Client: What surface of the target does this binder cover?

Consultant: The target is a DUF3052 domain-containing protein from Actinomycetota, and the binder, a nanobody, covers a helix and a neighboring strand. CDR2 lies mostly against the helix, while CDR3 runs along the strand. The structures are computed, and every change in binding is a prediction rather than a measurement.

Client: Here is the target: MSVISKLQIKPGQSVVVLGKPDDVQLEIEAAGDAAAADAVLAFVTTSGDLLGTDAQAALAAARRDALAWVAYPKGGKLGTDLNRDTLAAALSERGVRPVRQVAIDDTWSALRFRPGD

And the starting nanobody: EVQLLESGGGEVQPGGSLRLSCAASGFTSSNYIMSWYRQAPGKQREWVSTIYPLGLTFYAESVKGRFTISRDNAKNTLYLQMSSLRAEDTAVYYCAKMNPDDYDLLNPNAADYWGQGTLVTVKP

A model of the two together, with the target as the first chain:
Amino acid sequence: MSVISKLQIKPGQSVVVLGKPDDVQLEIEAAGDAAAADAVLAFVTTSGDLLGTDAQAALAAARRDALAWVAYPKGGKLGTDLNRDTLAAALSERGVRPVRQVAIDDTWSALRFRPGD
Amino acid sequence: EVQLLESGGGEVQPGGSLRLSCAASGFTSSNYIMSWYRQAPGKQREWVSTIYPLGLTFYAESVKGRFTISRDNAKNTLYLQMSSLRAEDTAVYYCAKMNPDDYDLLNPNAADYWGQGTLVTVKP
């Protein structure tokens, strides 16, 4: 199953990708305004990055129930202080809830968020 | 060998309460995302509730405020406390161990391991 299919992105949907490292390869034609996109995929490396504009764009997408994904390094790679559980907890305090996780590649996983309680 | 064994189902009147248990063996359940699902006759299995290793919990909208997921780490056992039961809660309830790296709570076949289920019947 392709990464695009894992991320639930369908043909014709607009996608914005934020903070993606150059060495991550996605078969996604990214374009447009994050505020209006059908899907937002934000790459964050540390918990500090969750305070930045890329994470805020993903949270806004989650709150409007668009396809909202936050990617983080798995297994402590890249010096991250994040893991699945800490990322889920941190963002759940900000009005969203985790519903799905997928692997993007050997280094990155992504959590999907939807509106919280 | 991973095993999940549900118990606590039965018949109950509308407005009643039941507590379901899921005894886990072959793994330490507090290290995993654990969920309850249910399947009403003729319907797809649907997500009910999830608990994360750090204690974070989530609920389907249809059960929010009425059901509480918890676990007892010393007994390696997951619970679902159900209250204010309604006829539409009638279902077989399943305990599930989610894949730590790749899961989808909304997929009715998402878990690595399932219990055999326990039947809850809420009388009309």

Numbering runs sequentially along each chain, with no antibody scheme. What does D104S do in CDR3?

Consultant: It ranks far worse than the starting design, which is our reference until something outranks it. The binder's Asp104 lies against the target's Arg100 and forms a salt bridge with it. With serine, no reliable binding arrangement emerges, probably because a neutral hydroxyl cannot replace that charge pairing.

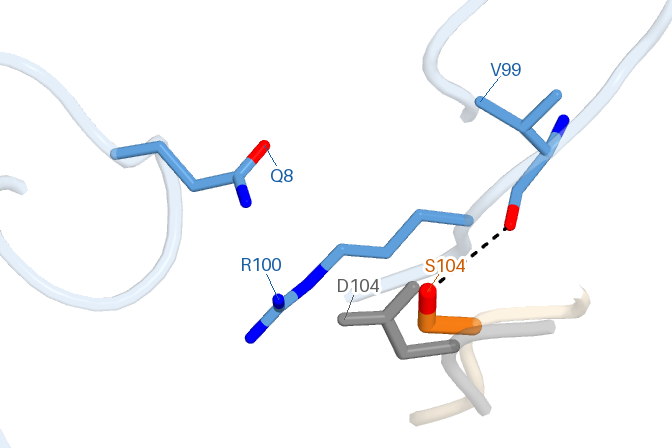
D104S, with the old side chain in gray, the new one in orange, and target Gln8, Val99 and Arg100 in blue. Only one of the repeated predictions is pictured each time, with dashes for its possible hydrogen bonds; the discussion ignores those that don't recur across predictions.

Client: What about L54H in CDR2?

Consultant: That swap is computed to be unfavorable. Leu54 rests on Asp85 and Thr86 of the target helix, whereas histidine keeps only Asp85. The binder's Leu56 also loses touch with target Ser92, so the flat, polar ring may seat the loop less well.

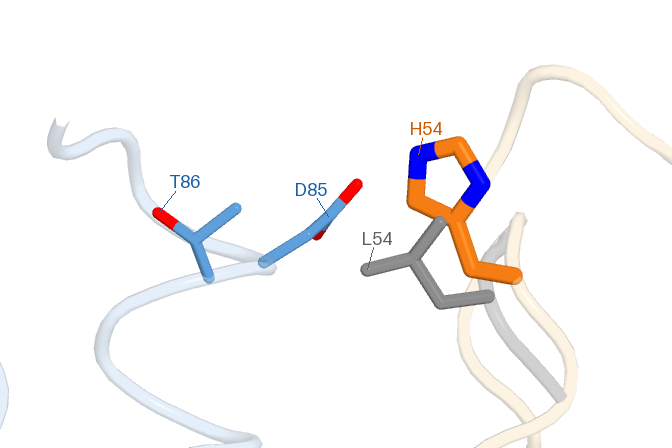
L54H beside target Asp85 and Thr86.

Client: And I33L in CDR1?

Consultant: It ranks worse. Either side chain leans on target Arg84, and binder Leu56 even gains a contact with target Ala89. The contacts do not explain the decline.

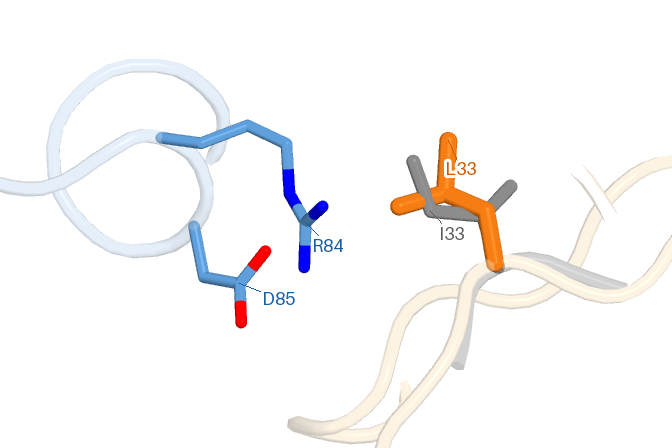
I33L with target Arg84 and Asp85.

Client: How does D104G fare?

Consultant: It is predicted to be very harmful. Glycine removes the side chain that pairs with target Arg100, and the nanobody can no longer be placed with confidence. Extra loop flexibility may add to the cost of losing the charge.

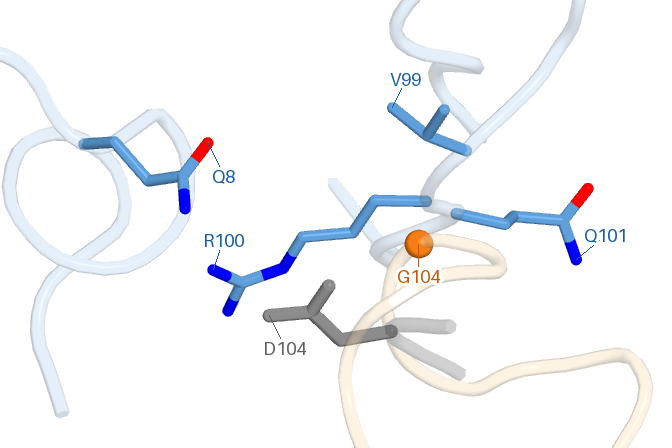
D104G laid onto the earlier design's pose, with target Gln8, Val99, Arg100 and Gln101.

Client: What happens with L105F, one position along?

Consultant: This trial ranks worse. Binder Leu105 sits against target Val99, and their backbones share a hydrogen bond. Phenylalanine keeps both interactions and reaches target Pro98, while binder Leu56 picks up target Ala89. The ring may fit less comfortably, though the contacts show no cause: touching more of the target does not guarantee a better design.

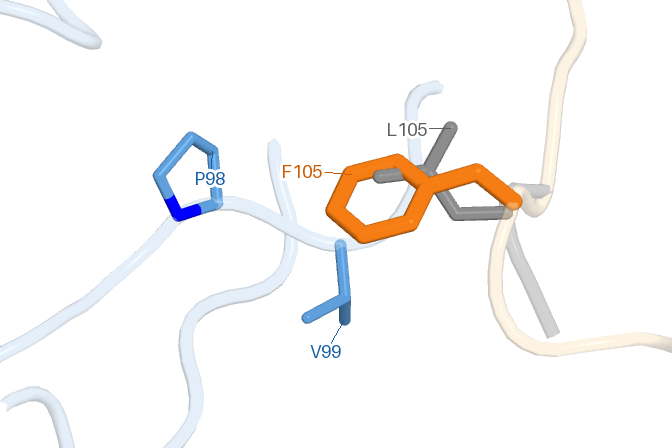
L105F next to target Pro98 and Val99.

Client: And Y52G in CDR2?

Consultant: It is computed to be strongly unfavorable. Tyr52 spans the target's helix and strand, touching Ala88 on one and Pro98 on the other. With glycine, the modelled complex becomes uncertain, plausibly because nothing fills the space the ring leaves.

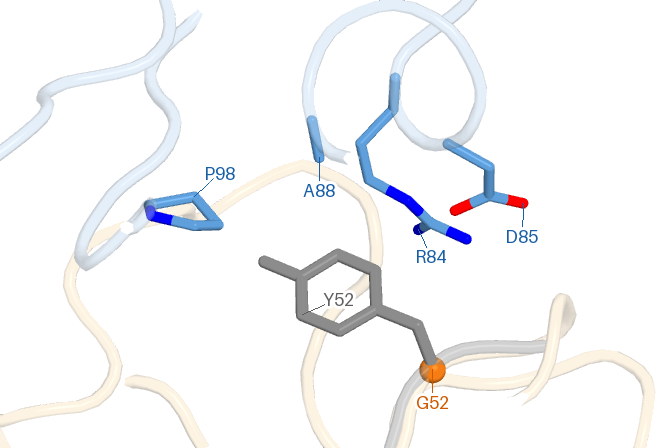
Y52G superposed on the earlier design's pose, with target Arg84, Asp85, Ala88 and Pro98.

Client: What does N99P do in CDR3?

Consultant: It ranks better and becomes the reference. The binder's Asn99 has no lasting contact with the target, and proline only grazes target Arg84. Around it, however, binder Pro100 and Asp101 give up their backbone hydrogen bonds to target Gln101, and Asp101 makes one to Arg84 instead. Binder Trp47 and Leu56 also gain contacts with target Arg97 and Ala89, respectively. Proline restricts the backbone, so it may hold CDR3 in a shape that suits this surface.

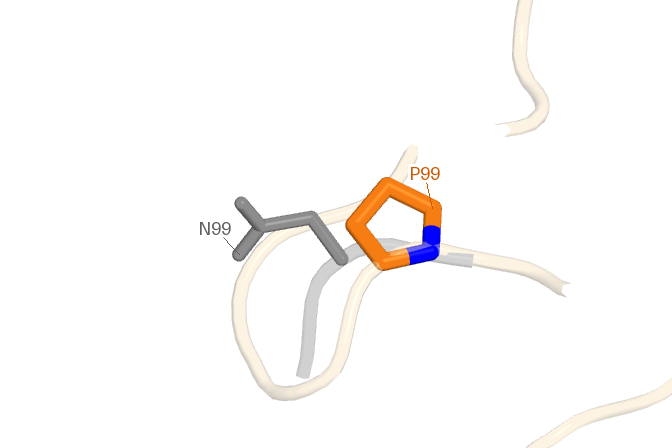
N99P, with no target residue close enough to be drawn.

Client: With Pro99 in place, what about L106Y?

Consultant: The swap is predicted to be helpful, and it joins the reference. Leu106 in CDR3 only brushes target Arg114. Tyrosine settles against target Val99 and Arg114 and hydrogen-bonds to that arginine, while the backbone of binder Tyr59 gains a bond to target Arg97. A ring tipped with a hydroxyl seems well suited to a patch that is partly nonpolar and partly charged.

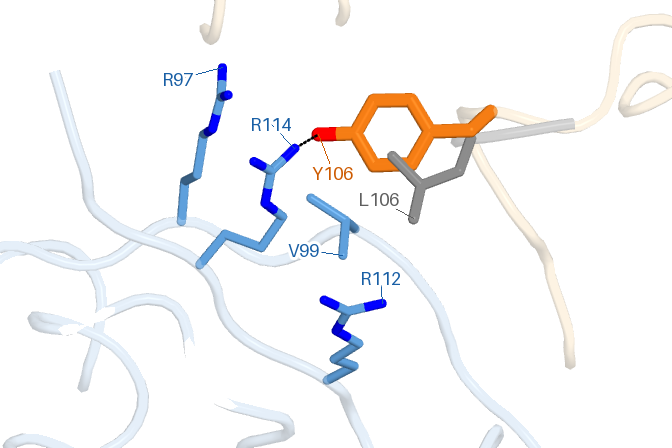
L106Y among target Arg97, Val99, Arg112 and Arg114.

Client: How does Y103A compare?

Consultant: It ranks far worse. In the reference, Tyr103 of CDR3 nestles among target Arg84, Val99, Arg100, Gln101 and Leu111, and pairs backbone to backbone with Gln101. The alanine variant has no dependable placement. Alanine could in principle make the same backbone bond, which suggests that the large side chain is what matters.

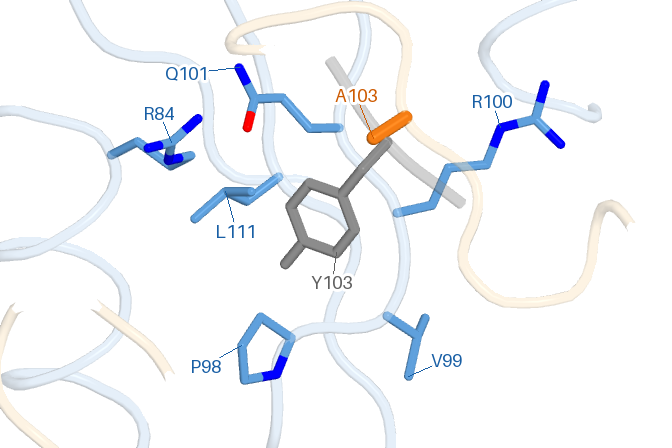
Y103A with target Arg84, Pro98, Val99, Arg100, Gln101 and Leu111.

Client: And N31D in CDR1?

Consultant: It is predicted to be harmless but brings no gain, so the reference keeps Asn31. Neither residue engages the target steadily, and the added charge presumably has no partner within reach.

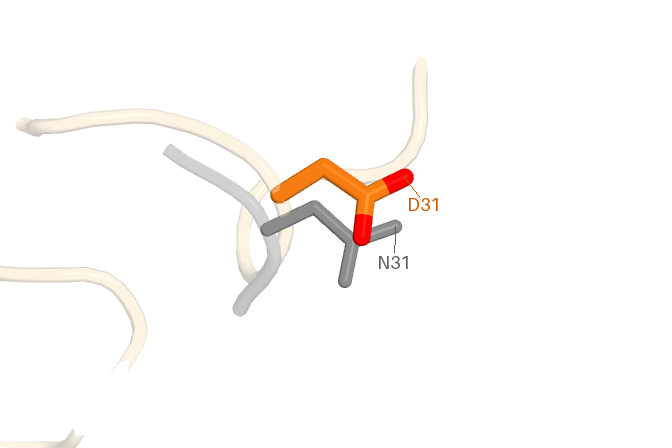
N31D, with no target residue near enough to show.

Client: What comes of D104P?

Consultant: This one is computed to be highly unfavorable. Proline cannot form the salt bridge to target Arg100, and no convincing complex emerges. Serine, glycine and proline have very different backbone preferences, so the missing carboxylate is the simplest explanation for all three results.

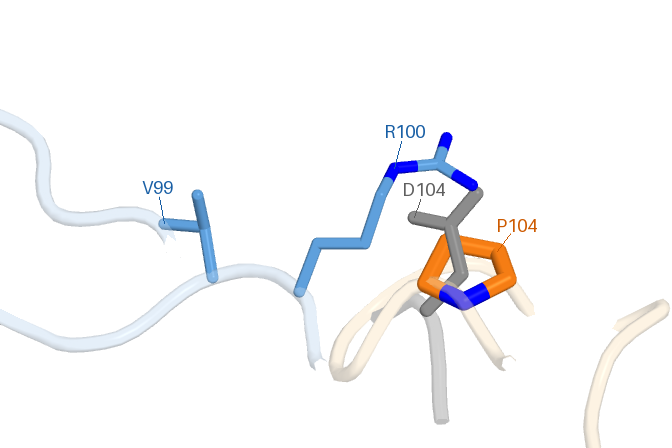
D104P beside target Val99 and Arg100.

Client: What about L105K?

Consultant: It ranks far worse. Lysine keeps leucine's interactions with target Val99 and adds a hydrogen bond to the backbone of target Pro98. Binder Asp101 trades its backbone bond to target Arg84 for a salt bridge with target Lys74, and both it and binder Pro100 bond to target Gln101. Meanwhile, binder Tyr59 loses its bond to target Arg97, and binder Asp102 leaves Gln101. The new polar contacts may not repay this rearrangement and the cost of putting a charge against valine.

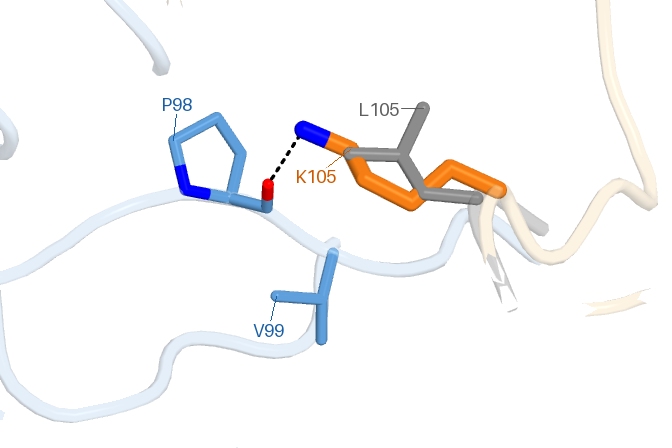
L105K next to target Pro98 and Val99.

Client: And P99S?

Consultant: Serine is predicted to be very harmful there. In the current reference, binder Pro99 makes a backbone hydrogen bond to target Arg84, which serine hardly reaches. Binder Asp101 and Tyr103 lose their hold on Arg84 too. The backbones of binder Pro100 and Asp101 return to target Gln101, while binder Asp102 loses contact with it. That resembles the arrangement with Asn99, supporting the idea that proline shapes the loop.

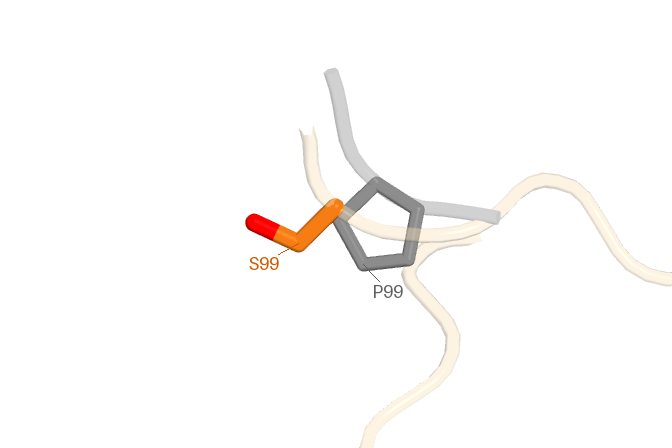
P99S, with no target residue within drawing range.

Client: What does A110G do in CDR3?

Consultant: It is computed to be favorable and is carried into the reference. Neither alanine nor glycine makes steady contact with the target. Target Arg97, however, exchanges its hydrogen bond with the backbone of binder Tyr59 for one with binder Tyr106. The benefit is probably indirect, with glycine letting the loop adjust.

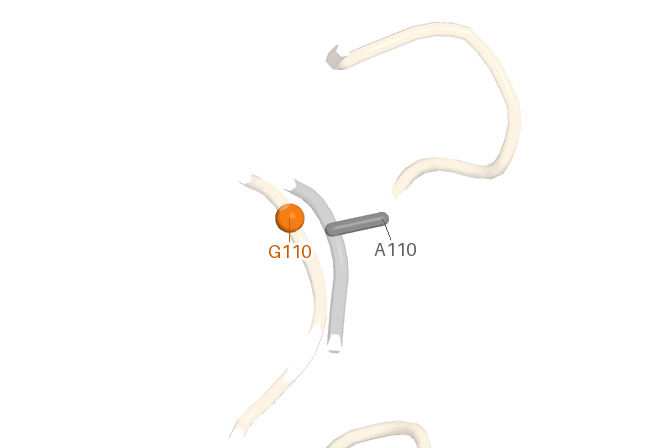
A110G, with no target residue close enough to appear.

Client: How does Y103A fare against this reference?

Consultant: Again it ranks far worse. Binder Tyr103 still touches target Arg84, Val99, Arg100, Gln101 and Leu111 and keeps its backbone bond to Gln101, while alanine leaves the binding arrangement in doubt. Gly110 apparently does not make the ring dispensable.

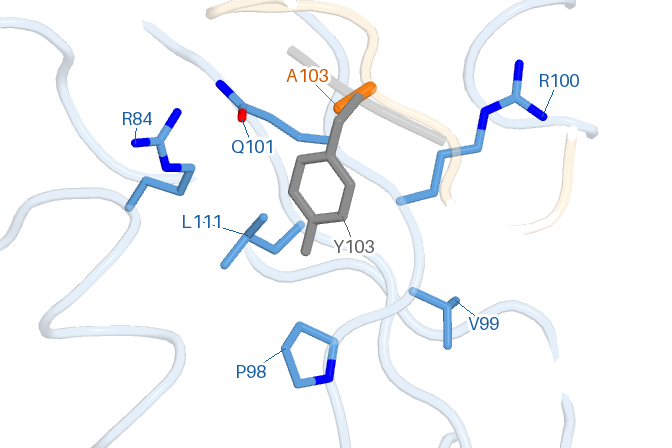
Y103A amid target Arg84, Pro98, Val99, Arg100, Gln101 and Leu111.

Client: And D101E in CDR3?

Consultant: It ranks about the same, so the reference keeps Asp101. Both residues bond to target Arg84 through their backbone, which may be why side-chain length matters little. Other changes seem to cancel: binder Tyr52 loses target Ala88 but bonds to the backbone of target Pro98, and target Arg97 switches from binder Tyr106 back to Tyr59.

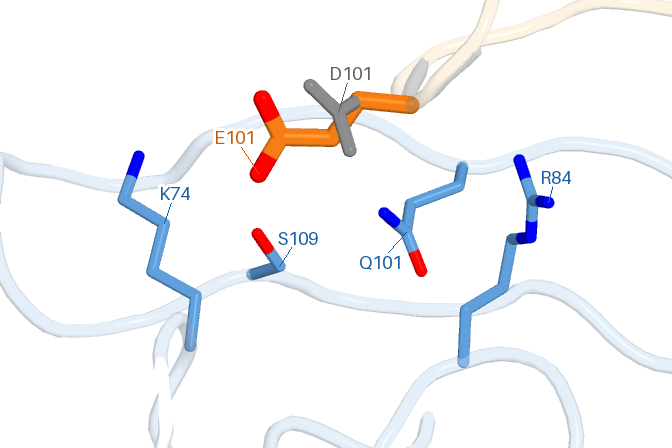
D101E with target Lys74, Arg84, Gln101 and Ser109.

Client: Which design is best overall?

Consultant: The one carrying N99P/L106Y/A110G. It ranks far better than the start, and its interface is predicted with confidence.

Its sequence is: EVQLLESGGGEVQPGGSLRLSCAASGFTSSNYIMSWYRQAPGKQREWVSTIYPLGLTFYAESVKGRFTISRDNAKNTLYLQMSSLRAEDTAVYYCAKMPPDDYDLYNPNGADYWGQGTLVTVKP

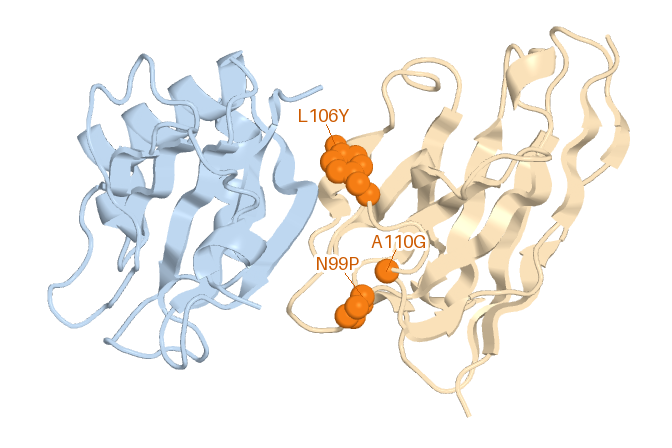
The whole final complex, with the target in pale blue, the binder in pale orange and the side chains changed by N99P/L106Y/A110G as orange spheres.

Client: So what does this target want from a binder?

Consultant: The predictions favor three anchors on the binder: Tyr52 bridging helix and strand, Tyr103 filling the site between target Arg84 and the strand, and the negative charge of Asp104 facing target Arg100. Backbone pairing with target Val99 and Gln101 aligns CDR3. Beside it, Tyr106 offers both a ring and hydrogen bonding to the patch around target Arg97 and Arg114. Binder Pro99 and Gly110 appear to help through loop shape, one by restraint and the other by freedom.

They also favor keeping the binder's aliphatic Ile33, Leu54 and Leu105, where every replacement tried ranks lower. They argue against shrinking the anchor tyrosines, removing the charge at binder position 104, placing lysine at 105 or giving up the proline at 99.